Engineer: The target is monooxygenase YcnE from Saezia sanguinis.

Target sequence: MTNQIIIVAALSVKPECKQEVLQFLKGLIEKSREETGNIQYNLHQSTTDANKLTFIEIWESQKAVDTHGQTPHFKAFEAFIKDKVDALSIELMQKII

Starting minibinder: MEEVRRKIAEVTEEADRLAEENPNISDEELERFLREKIKEYGITAEDLKKAFAYFGIKFEFKNAGAETAARILFNFFANGVIAGVRERQRRRRQ

Predicted starting complex, target first:
């Protein structure tokens, strides 16, 4: 088992907000990938629900995850997304194989 | 749930007043203020989760642990309150 943390974060985006959300998330992704402890930061769309968008992230450590949560670009995302989604699901995992 | 909503409304109003009295207050200072007020009012992470659900946002945490879940819920709450404060400040300047 490594110290790496995998995050799967799913957003159920309101349909009328999807395009503005995608545009905003491009900036979030770019800045998150620049963070020292970020290994991967990718956005995916569900094959059965076009309004369900899922981040799959890999971070070097829990400390890197904590640092990410305090960045200006992540705080801006939290403020922006509040009224644009119906649900958020967050799961943290560690790679074992 | 009515008591939790009242507490949240009061905390939000206090943040507004603080920003009105201190126009140059930073987001970081507002966040610290909100963290203290959440503690003072006895608002728990579960209270925040229920309040979000009442206002139409469901949070689900899988294998995240209680501390991580609490941190995420507080951050969403605080940043939402701060965004509202900043929007009201902008409108007053126009």
């Amino acid at each position: 088992m490594t110290n790496q943390i995998i995050i799967v974060a799913a957003l159920s985006v309101k349909p009328e907000c999807k395009q503005e959300v995608l545009q905003f998330l491009k900036g979030l992704i770019e800045k998150s990938r620049e963070e020292t402890g970020n290994i991967q930061y990718n956005l995916h769309q569900s094959t059965t629900d076009a309004n369900k968008l899922t981040f799959i992230e890999i971070w070097e450590s829990q400390k890197a995850v904590d640092t990410h949560g305090q960045t200006p670009h992540f705080k801006a995302f939290e403020a922006f997304i509040k009224d644009k989604v119906d649900a958020l699901s967050i799961e943290l995992m560690q790679k074992i194989i | 749930m009515e008591e939790v909503r009242r507490k949240i409304a009061e905390v939000t109003e206090e943040a507004d007043r603080l920003a009105e009295e201190n126009p140059n207050i930073s987001d970081e200072e507002l966040e610290r203020f909100l963290r203290e007020k959440i503690k003072e009012y006895g608002i728990t992470a579960e209270d925040l989760k229920k309040a979000f659900a009442y206002f139409g946002i469901k949070f689900e945490f899988k294998n995240a642990g209680a501390e991580t879940a609490a941190r995420i819920l507080f951050n969403f709450f605080a940043n939402g309150v701060i965004a509202g404060v900043r929007e009201r400040q902008r409108r007053r300047r126009q």

Analyst: All structures and changes in binding described here are predictions, not measurements.

Engineer: What happens with F61→Y? In the binder's strand, F61 rests against the target's I90.

Analyst: The mutant underperforms the starting design in silico, so that design remains the parent. No reliable bound arrangement emerges. The added hydroxyl may be poorly tolerated in a nonpolar spot.

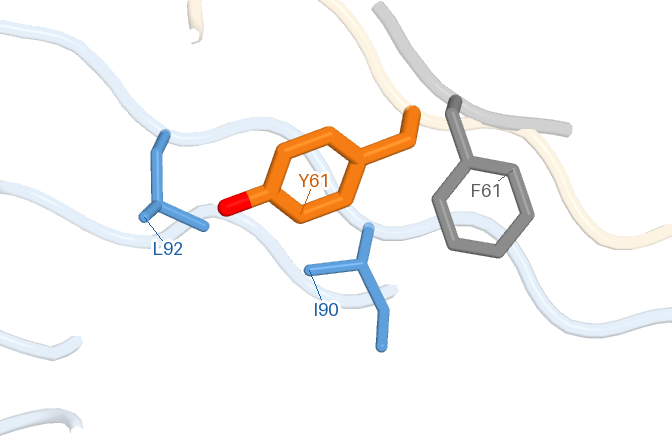
F61→Y near target I90 and L92, with the old side chain gray, the new one orange and target residues blue. Only one of the repeated predictions is pictured each time, with dashes for its possible hydrogen bonds; some don't hold up in repeat predictions, and the text doesn't count them.

Engineer: And I72→T, in the binder's fourth helix, where isoleucine only grazes target I90?

Analyst: Predicted affinity is essentially unchanged, and the parent stays. Threonine settles against I90, while binder K62 loses its backbone hydrogen bond to target L92. The gain and loss may cancel.

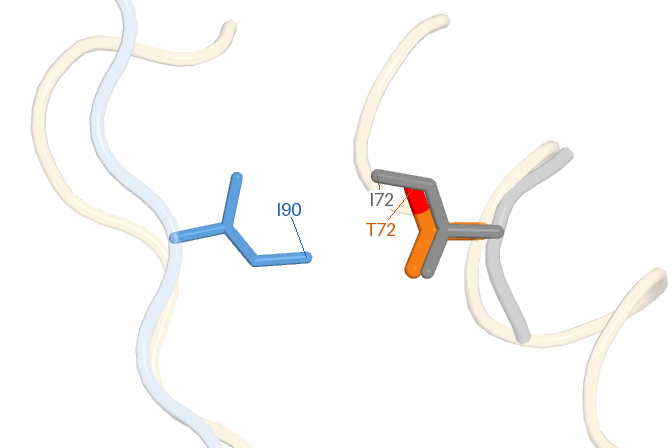
I72→T beside target I90.

Engineer: On the same helix, N79 lies against target K75, E78 and A79 and hydrogen bonds to E78. What does N79→Q do?

Analyst: It is expected to enhance affinity greatly, and this mutant becomes the parent. Glutamine touches the same residues without the hydrogen bond. Its extra methylene may let it fit the target helix more comfortably, though the contacts alone don't explain so large a gain.

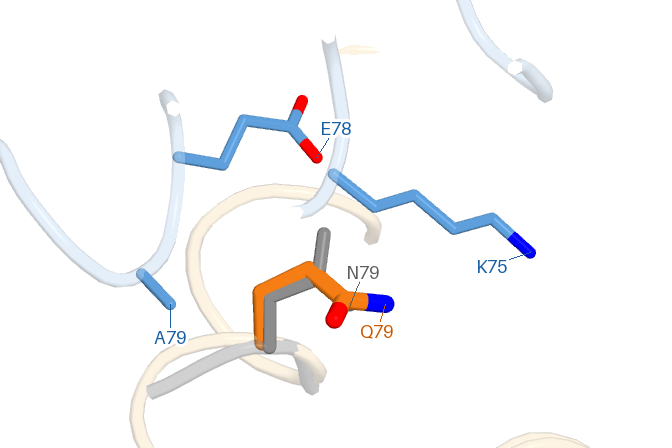
N79→Q with target K75, E78 and A79.

Engineer: What about R71→Y/Q79→R? That changes the new glutamine along with R71, on the same helix, which forms a salt bridge with target D66.

Analyst: In silico, the pair underperforms the parent by a wide margin. The binder can't be placed with confidence. Tyrosine can't supply the salt bridge, and arginine would bring positive charge near target K75, so either swap could be responsible.

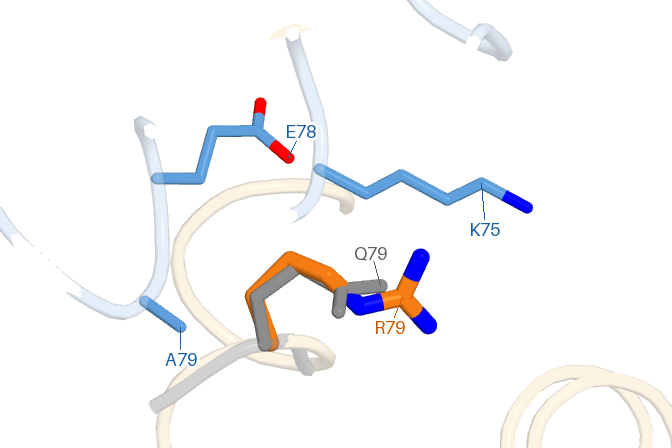
Q79→R with target K75, E78 and A79.

Engineer: Take E31→K/E60→K. E31, in the binder's second helix, forms a salt bridge with target K75. E60, in the strand, pairs its backbone with target L88 and I90 and touches S89.

Analyst: Together they are expected to reduce affinity sharply, and no dependable complex is predicted. Lysine at 31 would turn attraction to K75 into repulsion, but this mutant can't separate that from the charge reversal at 60.

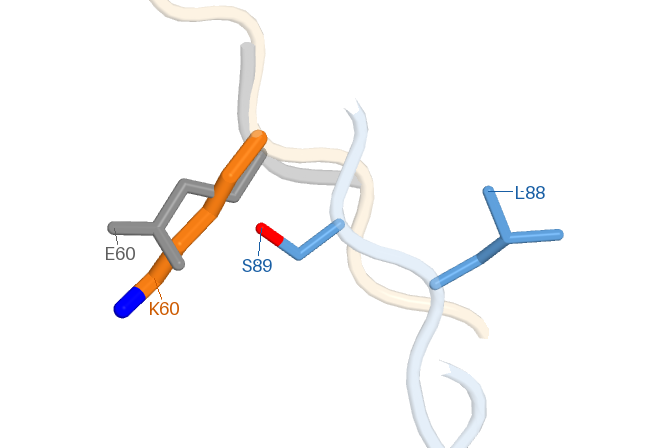
E60→K beside target L88 and S89.

Engineer: What if only that partner of target K75 changes, with E31→T?

Analyst: That heavily underperforms in silico, again with an uncertain placement. Threonine is short and neutral, which suggests that losing the salt bridge is costly even without adding repulsion.

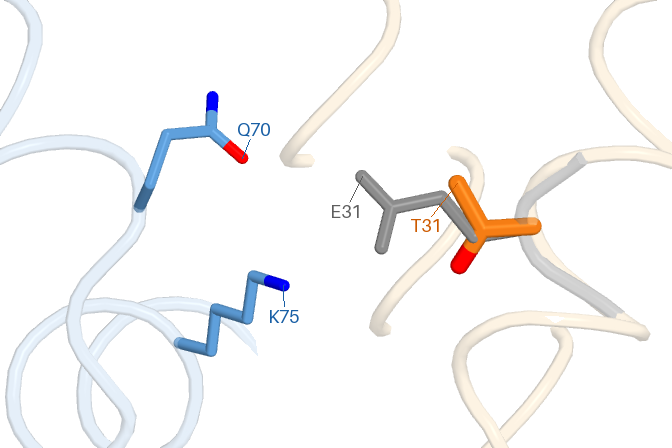
E31→T with target Q70 and K75.

Engineer: Binder N63, in the loop after the strand, hydrogen bonds to target E91. How does N63→G fare?

Analyst: It outperforms the parent in silico and is carried forward alongside Q79. The hydrogen bond goes, glycine just brushes target L92, and binder K58 stops touching target A87. Those contacts don't account for a gain. Possibly glycine, which allows unusual backbone angles, eases the turn out of the strand.

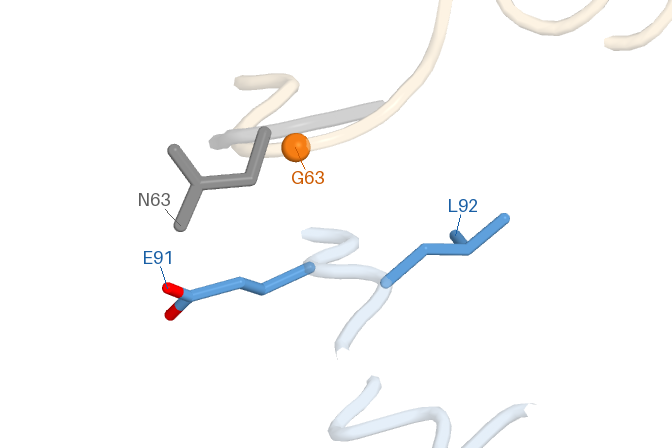
N63→G near target E91 and L92.

Engineer: How about E31→D, another acid in place of the glutamate that pairs with target K75?

Analyst: The swap is expected to reduce affinity substantially. Aspartate makes no lasting contact with the target. It keeps the charge but is a methylene shorter, so reach appears to matter too.

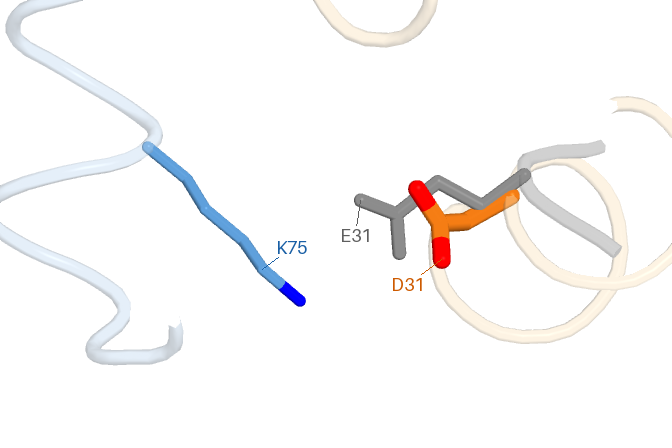
E31→D with target K75.

Engineer: And Q79→N, restoring asparagine where glutamine meets target K75, E78 and A79?

Analyst: The reversal underperforms badly in silico. Asparagine regains the hydrogen bond to E78 and touches E78 and A79, but not K75, while binder I72 now meets target I90. Glutamine's longer reach seems to be worth more than that bond.

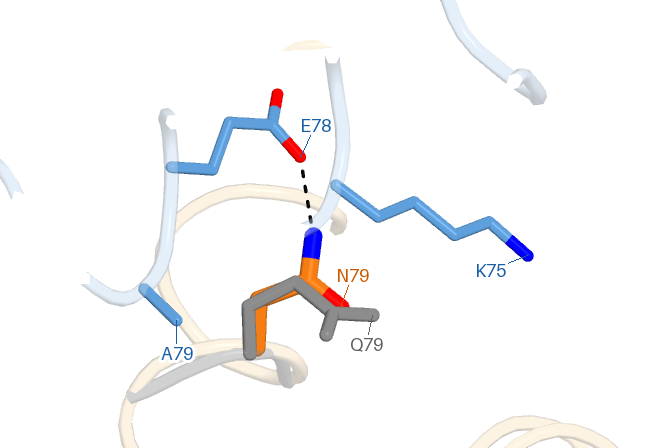
Q79→N with target K75, E78 and A79.

Engineer: What comes of E60→V/Q79→G? Binder E60 runs along target L88, S89 and I90, and Q79 covers that same patch of target helix.

Analyst: The combination is expected to reduce affinity greatly. Valine preserves the backbone pairing and the S89 contact, and binder I72 picks up I90, but glycine merely skims target K82. Lost packing at 79 is a plausible cause, although valine's effect isn't isolated.

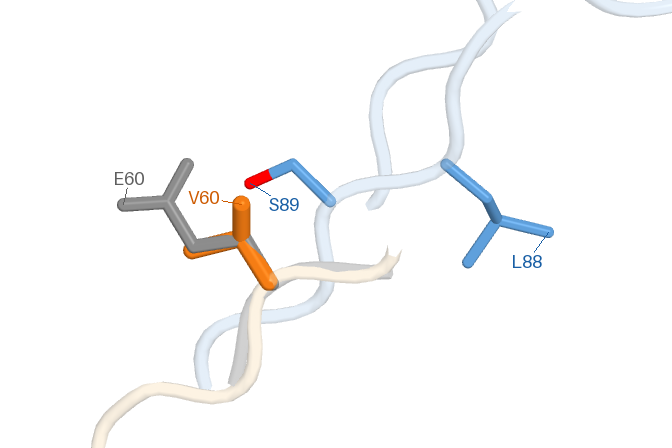
E60→V beside target L88 and S89.

Engineer: F76, in the binder's fourth helix, nestles against target E78, I81 and L88. What does F76→R give?

Analyst: A mutant that underperforms in silico. The binder shifts, and arginine hydrogen bonds to the backbone of target K82 and V85, close to the like charge of target K14. Binder E67, T68 and R71 find target Q70, F74 and G69 respectively, but the salt bridges to target K75 and D66 disappear, as does Q79's contact with K75. A charged group probably suits this largely nonpolar patch poorly.

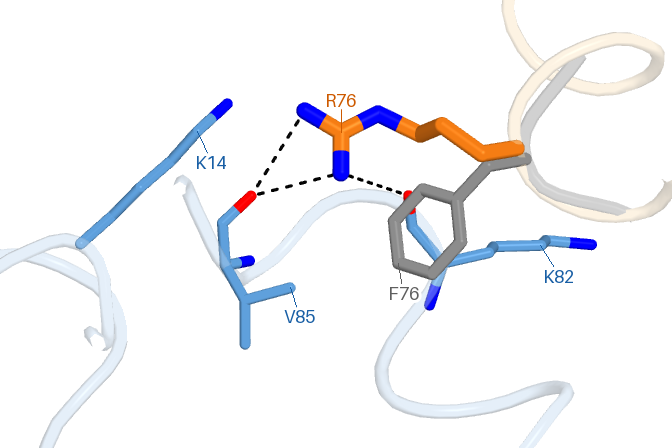
F76→R with target K14, K82 and V85, the old binder overlaid on the new pose.

Engineer: And F76→L, offering target E78, I81 and L88 a different nonpolar side chain?

Analyst: Leucine is expected to reduce affinity steeply, and it yields no trustworthy pose to inspect. Being hydrophobic is apparently not enough; the site may need the ring's size and flat shape.

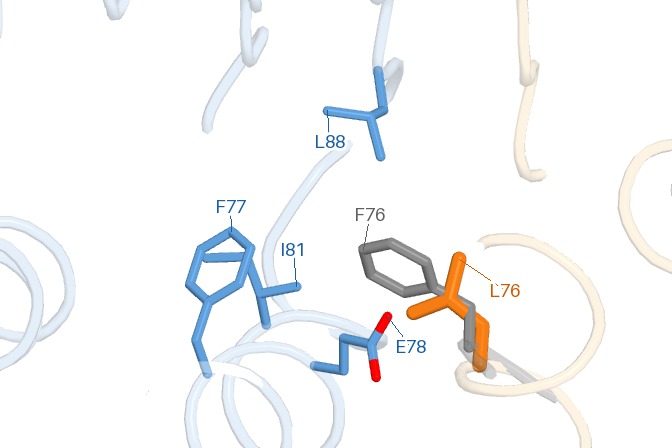
F76→L among target F77, E78, I81 and L88.

Engineer: Consider I57→L/Q79→N. I57, in the loop before the binder's strand, leans on target K82, and Q79 on target K75, E78 and A79.

Analyst: It underperforms the parent in silico. Leucine touches target V85 and A87 as well as K82, while asparagine touches K75 and hydrogen bonds to E78. Binder K58 and I72 gain contact with target A87 and I90 respectively. The setback is smaller than with Q79→N alone, hinting that leucine compensates in part.

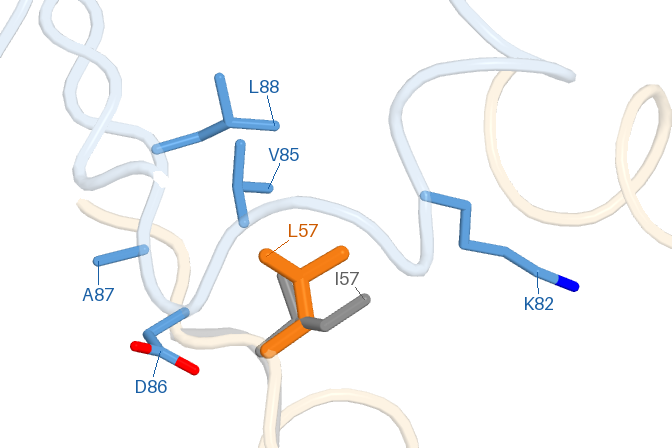
I57→L with target K82, V85, D86, A87 and L88.

Engineer: Binder G80, in the fourth helix, scarcely reaches target K82. What about G80→D?

Analyst: That is expected to reduce affinity. Aspartate lies against K82 but forms no salt bridge. Perhaps it pays for shedding water without getting a good charge pairing in return.

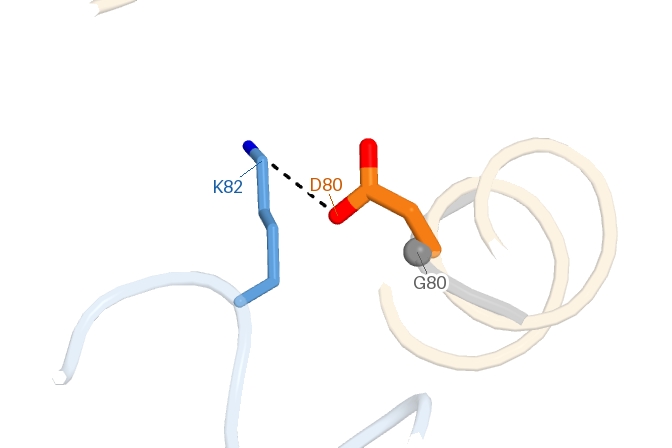
G80→D beside target K82.

Engineer: How does I8→L/Q79→N compare? I8, in the binder's first helix, has no consistent target contact, while Q79 sits on target K75, E78 and A79.

Analyst: In silico it underperforms severely. Leucine also stays off the target. Asparagine touches K75 and bonds to E78, and binder K58 and I72 again meet target A87 and I90. The result resembles Q79→N alone, so that swap could explain it.

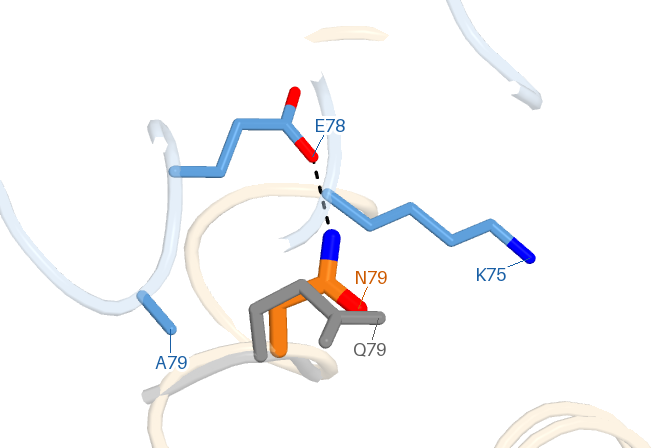
Q79→N against target K75, E78 and A79.

Engineer: What does Q79→R do by itself, at that patch of target K75, E78 and A79?

Analyst: It is expected to reduce affinity. Arginine keeps those contacts, and binder K58 regains target A87, but the new positive charge lies near K75 and is probably repelled. R71→Y/Q79→R lost more, which suggests that replacing R71 has its own cost, although the parent was different then.

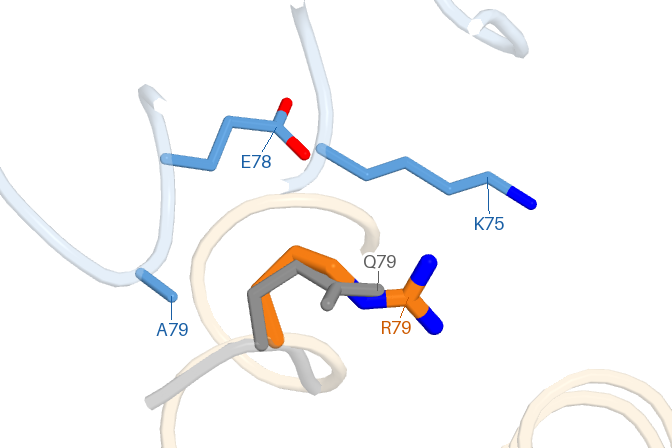
Q79→R against target K75, E78 and A79.

Engineer: And E31→Q/Q79→N, changing both the salt bridge to target K75 and the glutamine resting on K75, E78 and A79?

Analyst: This mutant underperforms by a large margin in silico. Q31 has no stable hold on the target. N79 touches K75 and bonds to E78, and binder K58 and I72 pick up target A87 and I90. Since Q79→N is so costly alone, the share due to neutralizing E31 is unclear.

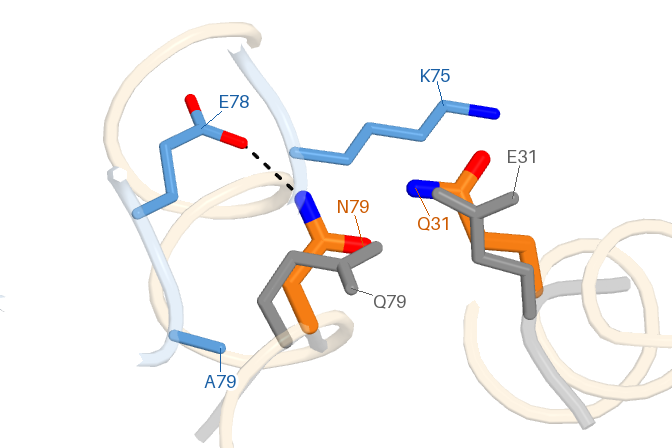
E31→Q/Q79→N with target K75, E78 and A79.

Engineer: What happens with I57→R, where the binder's isoleucine leans on target K82?

Analyst: Arginine there is expected to reduce affinity. It hydrogen bonds to the backbone of target V85 and D86, and the binder moves. Binder R71 trades target D66 for E78 and the backbone of G69, and binder F61 reaches target L88. Meanwhile, binder E31 loses target K75, and binder K58 loses its backbone bond to D86. The new contacts seem not to repay those displaced.

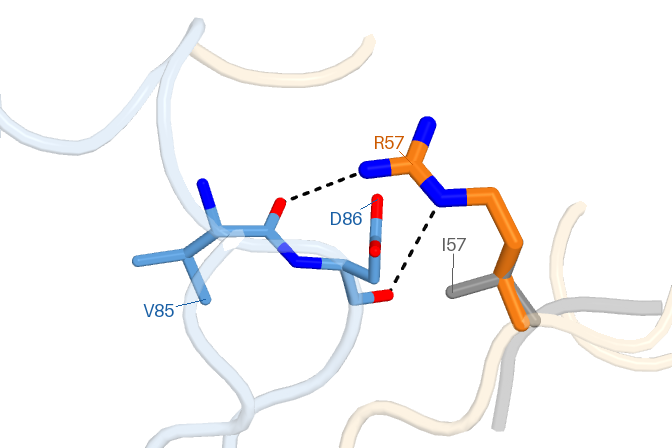
I57→R with target V85 and D86, the old binder overlaid on the new pose.

Engineer: What about I57→L/N75→G? I57 touches target K82, and N75, in the binder's fourth helix, lightly brushes target G69, Q70 and E78.

Analyst: The pair outperforms in silico and becomes the parent. Leucine rests on target V85 and A87, glycine only grazes E78, and binder I72 meets target I90. Leucine may fit that nonpolar surface better, and removing the side chain at 75 may let the helix settle. Neither swap appears alone, so neither can take sole credit.

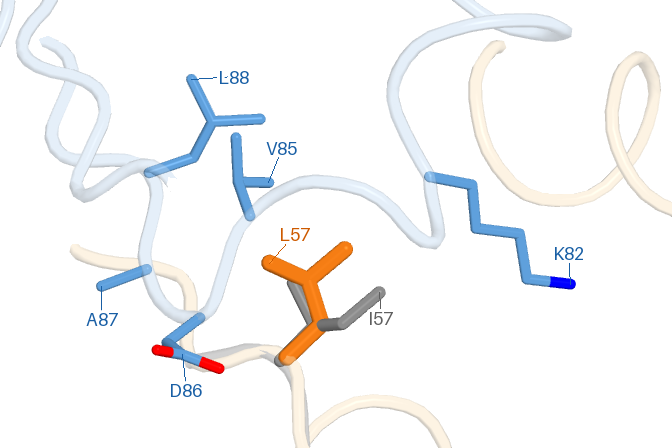
I57→L near target K82, V85, D86, A87 and L88.

Engineer: Which design is best overall?

Analyst: That one, carrying I57→L/N63→G/N75→G/N79→Q. Together these swaps are expected to enhance affinity greatly over the start, and the interface is predicted with confidence.

Final sequence: MEEVRRKIAEVTEEADRLAEENPNISDEELERFLREKIKEYGITAEDLKKAFAYFGLKFEFKGAGAETAARILFGFFAQGVIAGVRERQRRRRQ

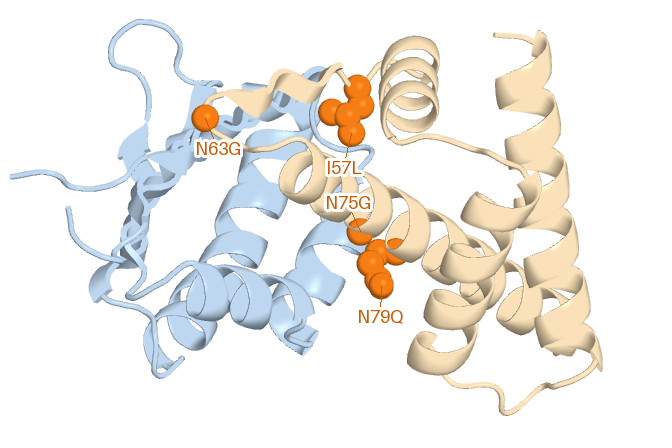
The final complex, with the target pale blue, the binder pale orange and side chains that differ from the start as orange spheres.

Engineer: So what does this target want from a binder?

Analyst: The predictions favor a strand whose backbone, at binder K58, E60 and K62, pairs with target D86, L88, I90 and L92. Nonpolar side chains flank it: binder L57 on target V85 and A87, F59 on target L88, and F61 and I72 on target I90. Binder position 76 favors phenylalanine, which spans target F77, E78, I81 and L88.

Against the target's helices, they favor glutamate at 31, with both the charge and the length to engage target K75, and glutamine at 79, long but uncharged, on target K75, E78 and A79. Binder R71 keeps its salt bridge to target D66. Glycine is favored at 63, and at 75 in company with L57.

They disfavor shortening the side chain at 31 or 79, arginine at 57, 76 or 79, leucine at 76, tyrosine at 61 and aspartate at 80. An extra hydrogen bond is no guarantee of better predicted binding: at both 63 and 79, the favored residue gives one up.